# An antibody Fv against a cyanobacterial DNA polymerase beta domain

The target was a DNA polymerase beta domain protein region from Cyanophyceae, and the binder was an antibody Fv. All structures and binding effects described here were inferred by computation, not observed in experiments.

Target sequence: MNLEEKRAIVKITTQKLKEYLQDLYQDNLDRVILFGSQARGDAKFYSDIDVAIVLKNDFDFDAEIEKTSQFVADLCLDYDVLINRLFMSTGYYHTHQSALTRNLQQEGILL

Starting design: VH: EVQLLESGGGLVQPGGSLRLSCAASGFTFSSYLISWVRQAPGKGLEWVSAISSNGGSTYYADSVKGRFTISRDNSKNTLYLQMNSLRAEDTAVYYCAKLSSPNDYWGQGTLVTVSS VL: DIQMTQSPSSLSASVGDRVTITCRASQSNYRPLNWYQQKPGKAPKLLIYADSLLQSGVPSRFSGSGSGTDFTLTISSLQPEDFATYYCQQSGYGGRRTFGQGTKVEIK

Modelled complex:
């Protein structure tokens, strides 16, 4: 598999993940953002896929990781990729001023 | 070069037992889920069983649940299928396969014939 | 449990024909749909992965399309080496896989 094929896989994988999240969270899902090296375009062949999942309501991070873990594990198995999930609230995404939220807003790709 | 080499097929009577092996080389066997897929003569592909990379999770088709046991030995890069209580409908070519797209790998298959 | 229904079960075609094979999943599970080619006495060969991506070394006359529950494999101009049986395959829960029943493409 070459780097161009890997980029195509990342695009398909993240779109399928978004569709799953839309069904799971419905109106509670604010947005899904690809970030990190994949979003910047400097990913190497073995780079992880970093995804921010923005939810409108309060949430428990460990509970949301557990809720989504089987689907994410299955999707990673399907495509031989690694996906890292980062959950945050809508309020945190818009109001918290950190290197992370600036990077999401400046470099992130809305899925 | 990746290889998956099945062995242990043969003729067995109904109610009998047989153990299949699959020797893997050319990839990191311990990192992947591996499957058994079978094909009865003149019929389509049927997924049979899979085992997680560390052996902690196993999956079976309903048609073989309770009769077949999948296992692996990562130190030997080898996959196993213990088949008990064999029936005529278990007659098939059995493939060992790594089904992770696009890095799909298939063995050549080993024939199991269940007949009196 | 995802059930895959291929249509047709078999077809006859001439070299140069456009061939279309369909695969319907009983429900969408947001997992990729793959297409395999199998010739007699050989293991299956992956043609299309992730619904529509062409496997390396597969001729461009093969294409995959569709999403959700409805998927299509198309051969734009059938060649002598394309007479084979074709299977769709989708992943189920965990390590489970589901194959369609197959479509045999025969010379007319």

Residues are numbered sequentially along each chain, not by an antibody scheme.

The Fv lay across a mostly helical surface. Light-chain Y49, A50 and P32 and heavy-chain P102 covered a hydrophobic patch around target I9, I12 and Y79. Light-chain Y30 rested against target E19, Y20, D23 and F71, while light-chain D51 paired with target K16.

The site also had an acidic stretch. Light-chain R31 formed salt bridges with target D74 and D78, and light-chain S91 and the heavy-chain S101 backbone made hydrogen bonds to D78. Heavy-chain L33 and Y32 touched target L77 and D80, respectively.

## Light-chain L53→W and S91→R

With these replacements installed, the Fv was predicted to be a far inferior binder to the starting design. L53 had grazed target A8, I9 and I12, and S91 had hydrogen-bonded to target D78. The mutant could not be placed reliably. Arginine can pair with aspartate, but either enlarged side chain may have lacked room.

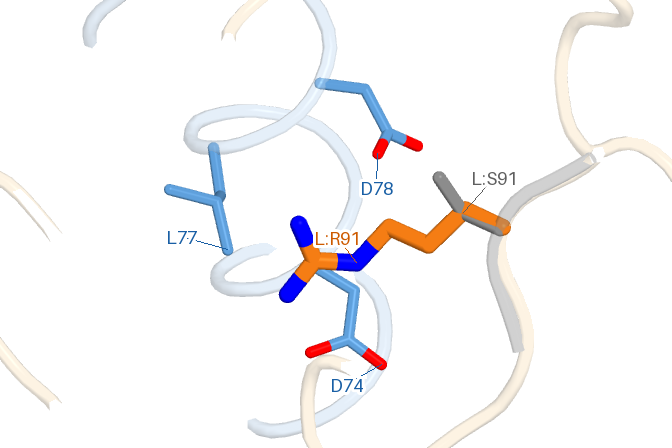
Light-chain S91→R, overlaid on the earlier pose, with the old side chain gray, the new one orange and target D74, L77 and D78 blue. Each close-up shows one of several predicted models, with close polar atoms joined by dashes; the discussion ignores those that don't recur across predictions.

## Heavy-chain Y32→I and light-chain P32→F

The computed effect of this pair was strongly unfavorable for binding. The tyrosine had lain against target D80, and the proline against target D78 and Y79. No dependable binding mode emerged. Losing the aromatic contact or proline's restraint on the loop could each have been responsible.

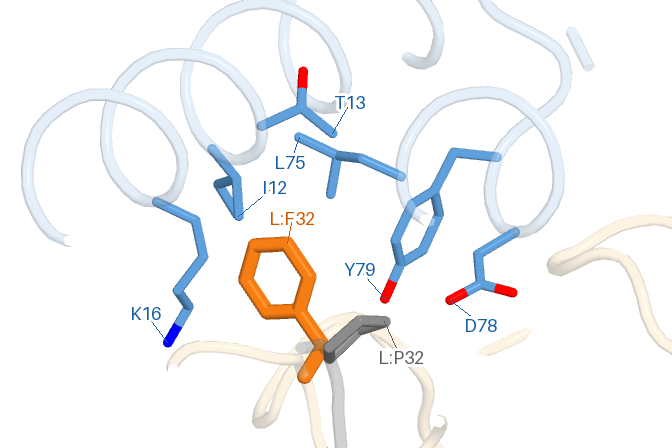
Light-chain P32→F among target I12, T13, K16, L75, D78 and Y79.

## Light-chain Y30→F and P32→A

Once these replacements were made, the Fv was expected to bind much more loosely, and its position became uncertain. Phenylalanine kept the ring that had met target Y20 and F71 but lacked the hydroxyl, while alanine offered less surface to target Y79 and a freer backbone. Their effects could not be separated.

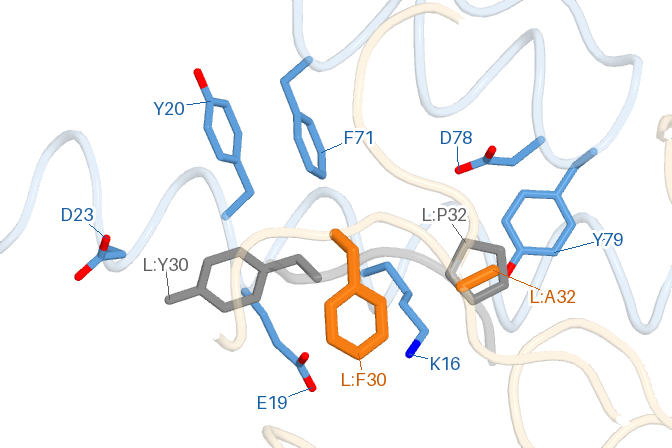
Light-chain Y30→F and P32→A, overlaid on the earlier pose, with target K16, E19, Y20, D23, F71, D78 and Y79.

## Light-chain S91→V

With S91→V installed, the modelled Fv was a far poorer binder, with no well-defined placement. Valine is branched and cannot donate serine's hydrogen bond to target D78. This single replacement suggested that the carboxylate needed a small, polar neighbor.

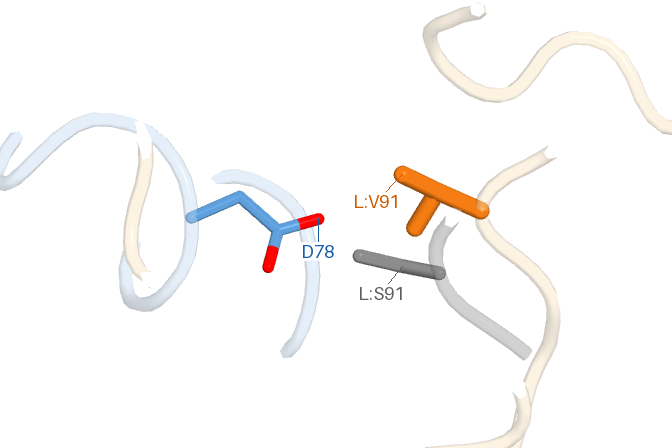
Light-chain S91→V beside target D78.

## Heavy-chain S100→Q

The predicted effect of S100→Q was favorable for binding. Serine had only skimmed target L77 and D78, whereas glutamine hydrogen-bonded to the L77 backbone and lay against target D80. Its longer reach probably explained the gain. This mutant became the best design so far.

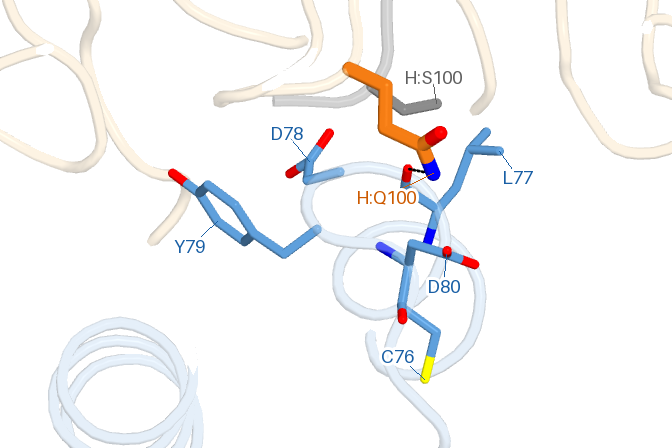
Heavy-chain S100→Q beside target C76 through D80.

## Light-chain R31→S and S56→P

Once this pair was added to the Q100 design, predicted binding became much looser, and the complex was poorly defined. R31 had touched target F71, bonded to the D74 backbone and paired with both D74 and D78. S56 had scarcely reached target E5. Losing the cation seemed the likelier cause, although proline may also have disturbed its loop.

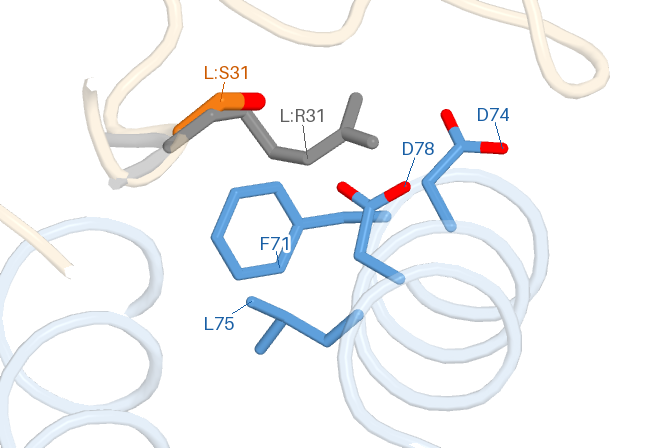
Light-chain R31→S with target F71, D74, L75 and D78.

## Light-chain Y93→W and G94→M

With both installed, the Fv was predicted to be a much weaker binder. Tryptophan kept the contact with target Q70 and added F71; methionine touched Q70 and preserved the backbone hydrogen bond to target D74.

Elsewhere, heavy-chain Q100 left target L77 and D80 for D78, heavy-chain Y32 gained a hydrogen bond to D80, and light-chain L53 lost target I12. The added bulk may have shifted the whole Fv, at a cost exceeding any local gain.

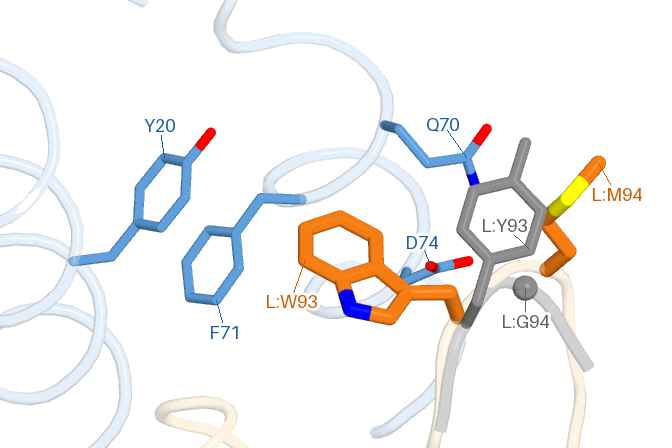
Light-chain Y93→W and G94→M with target Y20, Q70, F71 and D74.

## Light-chain Y30→S and P32→Q

The modelled effect of these replacements was highly unfavorable. In the best design so far, Y30 covered target E19, Y20 and F71 and hydrogen-bonded to D23, while P32 met target Y79. The mutant had no trustworthy placement, plausibly because serine and glutamine could not reproduce the packing of the two rings.

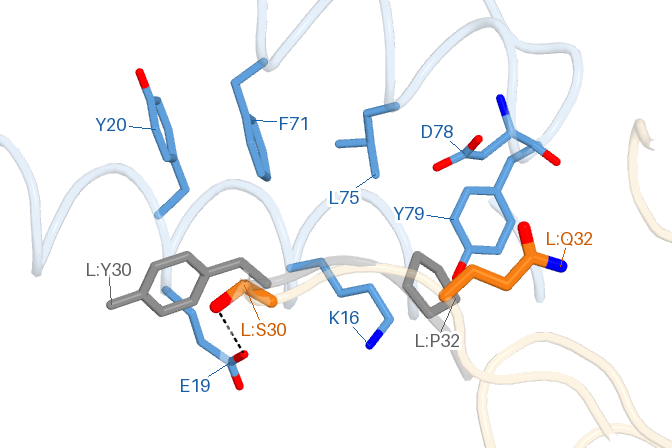
Light-chain Y30→S and P32→Q with target K16, E19, Y20, F71, L75, D78 and Y79.

## Light-chain A50→L and Y93→S

Once these replacements were introduced, the Fv was predicted to bind far more tightly. Leucine retained alanine's contacts with target I12 and Y79 and extended to I9 and T13, while serine still touched target Q70. Light-chain P32 gained target K16 and L75, and light-chain N34 hydrogen-bonded to Y79, although light-chain R31 lost its bonds to target D78 and the D74 backbone.

Fuller coverage of the hydrophobic patch was a plausible explanation, but neither replacement was tested alone. Both joined heavy-chain Q100 in the best design so far.

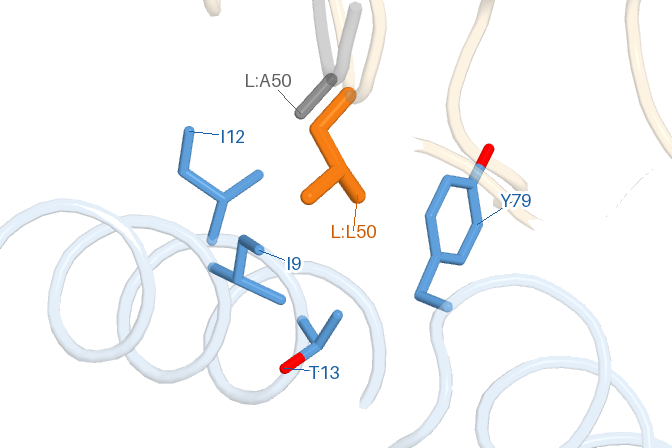
Light-chain A50→L with target I9, I12, T13 and Y79.

## Light-chain S91→T and R97→N

The computed effect on binding was strongly unfavorable. Threonine preserved the hydrogen bond to target D78 and pressed against that residue, but asparagine lost the salt bridge R97 had made there. With light-chain R31 no longer paired to D78, the carboxylate may have lacked a countercharge. Crowding by threonine's methyl group was also possible.

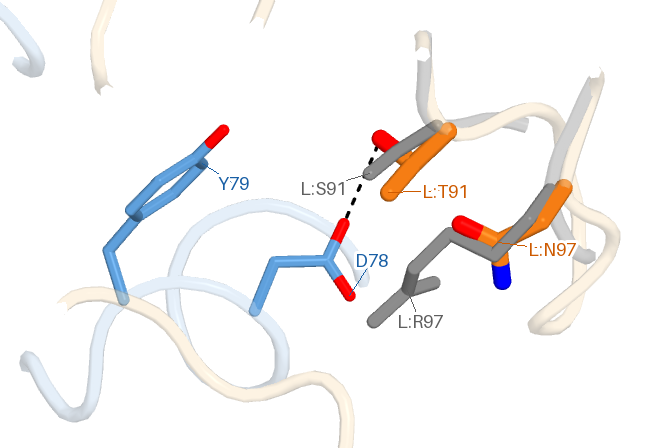
Light-chain S91→T and R97→N with target D78 and Y79.

## Light-chain P32→R and S93→G

With this pair installed, the Fv was expected to be a far inferior binder, and no reliable complex emerged. Proline had nestled against target K16, L75 and Y79, where arginine would bring bulk and a positive charge near the lysine. Glycine removed the side chain at a position touching target Q70 and may have loosened its loop.

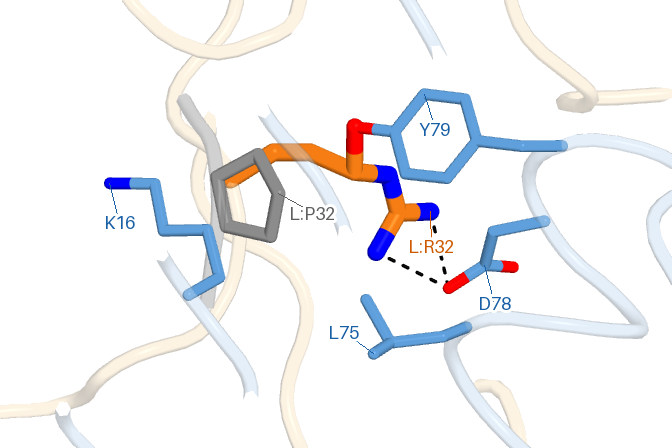
Light-chain P32→R with target K16, L75, D78 and Y79.

## Heavy-chain D104→S and light-chain R96→I

Once these replacements were made, the modelled Fv bound more tightly. Neither position touched the target consistently before or after, and heavy-chain Q100 lost its hydrogen bond to target L77, so the contacts did not explain the gain. Both replacements were carried forward in the best design so far.

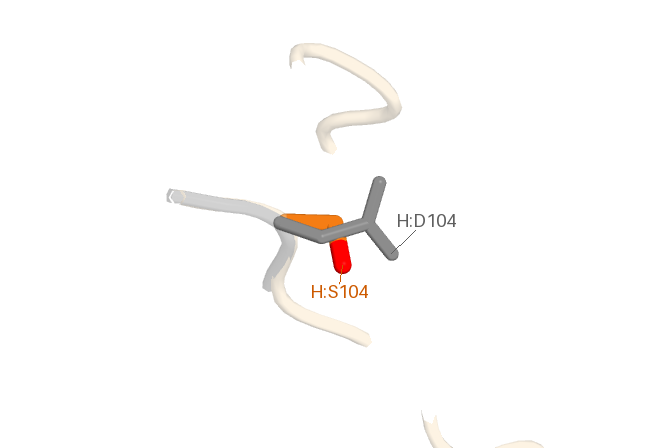
Heavy-chain D104→S, with no target residue near enough to draw.

## Light-chain L53→A and G92→Y

With both installed, the Fv was predicted to be an inferior binder. Alanine gave up leucine's packing against target A8, I9 and I12, while tyrosine, like glycine, merely brushed target D74. Light-chain S93 gained a backbone hydrogen bond to D74, but light-chain R31 and L50 lost packing against target D74 and T13, respectively. Reduced hydrophobic coverage probably contributed.

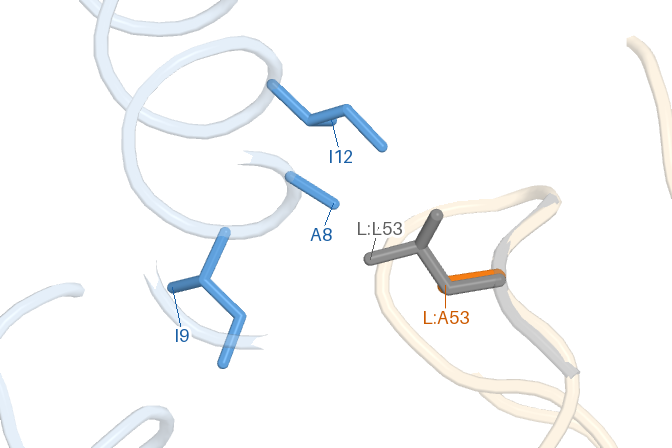
Light-chain L53→A with target A8, I9 and I12.

## Light-chain L53→G

The predicted effect of L53→G alone was strongly unfavorable. Contact with target A8, I9 and I12 vanished at this position. Light-chain Y49 also lost target I9 and Y79, and light-chain N34 lost its hydrogen bond to Y79. Leucine thus appeared both to cover the helix and to keep its neighbors seated.

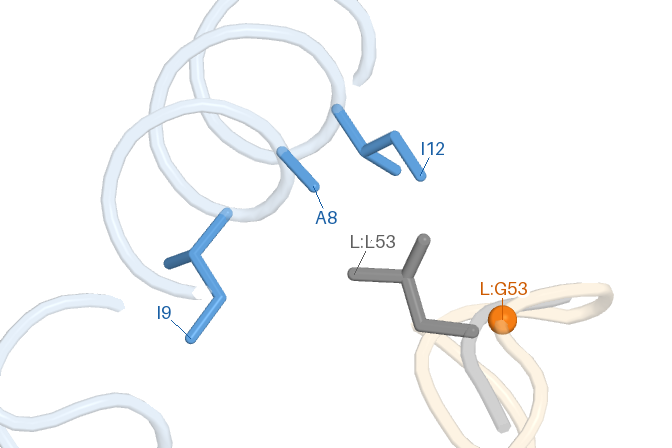
Light-chain L53→G with target A8, I9 and I12.

## Light-chain R31→K

Once lysine replaced arginine, the Fv was expected to bind about as before. It kept the packing against target F71 and D74 and the salt bridge to D74, suggesting that either long cation sufficed in this design. The best design so far retained arginine.

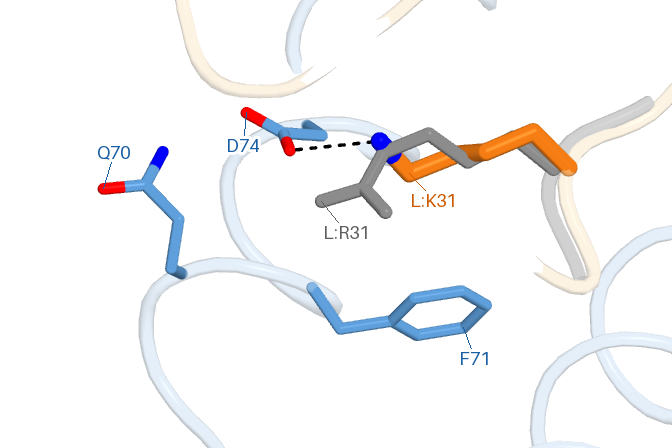
Light-chain R31→K with target Q70, F71 and D74.

## Light-chain P32→F and L50→A

With these installed, the modelled Fv was a much poorer binder. Phenylalanine kept proline's partners and added target I12 and T13, while alanine withdrew from target I9 and T13. Light-chain Y30 lost its hydrogen bond to target D23, and light-chain N34 and Y49 lost their interactions with target Y79. A larger ring nearby apparently could not substitute for leucine, and may itself have disturbed the fit.

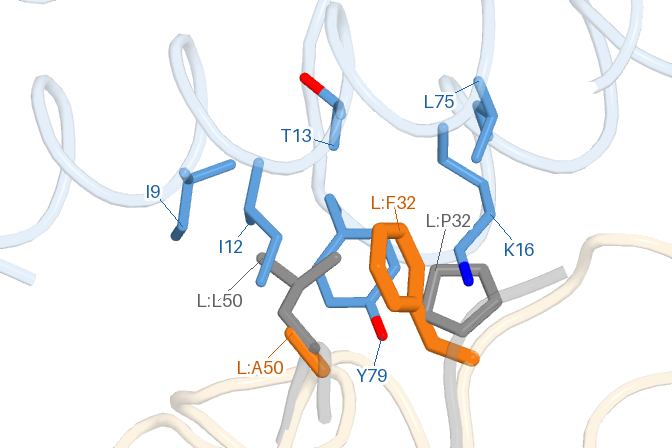
Light-chain P32→F and L50→A with target I9, I12, T13, K16, L75 and Y79.

## The final design and the target's preferences

The best design overall combined heavy-chain S100→Q and D104→S with light-chain A50→L, Y93→S and R96→I. It was predicted to bind far better than the starting design, through a confidently modelled interface.

Final design: VH: EVQLLESGGGLVQPGGSLRLSCAASGFTFSSYLISWVRQAPGKGLEWVSAISSNGGSTYYADSVKGRFTISRDNSKNTLYLQMNSLRAEDTAVYYCAKLQSPNSYWGQGTLVTVSS VL: DIQMTQSPSSLSASVGDRVTITCRASQSNYRPLNWYQQKPGKAPKLLIYLDSLLQSGVPSRFSGSGSGTDFTLTISSLQPEDFATYYCQQSGSGGIRTFGQGTKVEIK

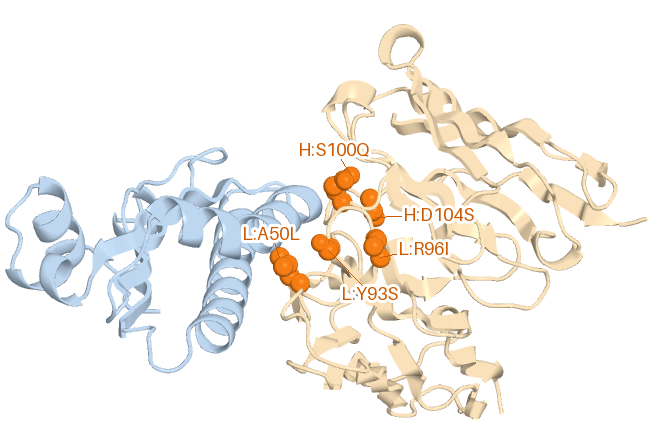
The final complex, with the target pale blue, the binder pale orange and side chains that differ from the start as orange spheres.

The predictions favored leucine-sized hydrophobic side chains at light-chain positions 50 and 53, covering target A8, I9, I12, T13 and Y79 with help from light-chain Y49 and heavy-chain P102. They also favored keeping light-chain Y30 and the compact P32, although these were only ever replaced in double mutants.

Along the acidic stretch, the preferred arrangement placed arginine or lysine at light-chain position 31 for target D74. Target D78 was served by the small hydroxyl side chain of light-chain S91, the charge of light-chain R97, the reach of heavy-chain Q100 and the backbone of heavy-chain S101.

The predictions argued against shrinking the leucines, removing partners of the target's aspartates, or adding bulk around light-chain positions 32, 91, 93 and 94. Extra contacts from larger side chains did not by themselves signal better predicted binding, which seemed to depend on how the surrounding interface responded.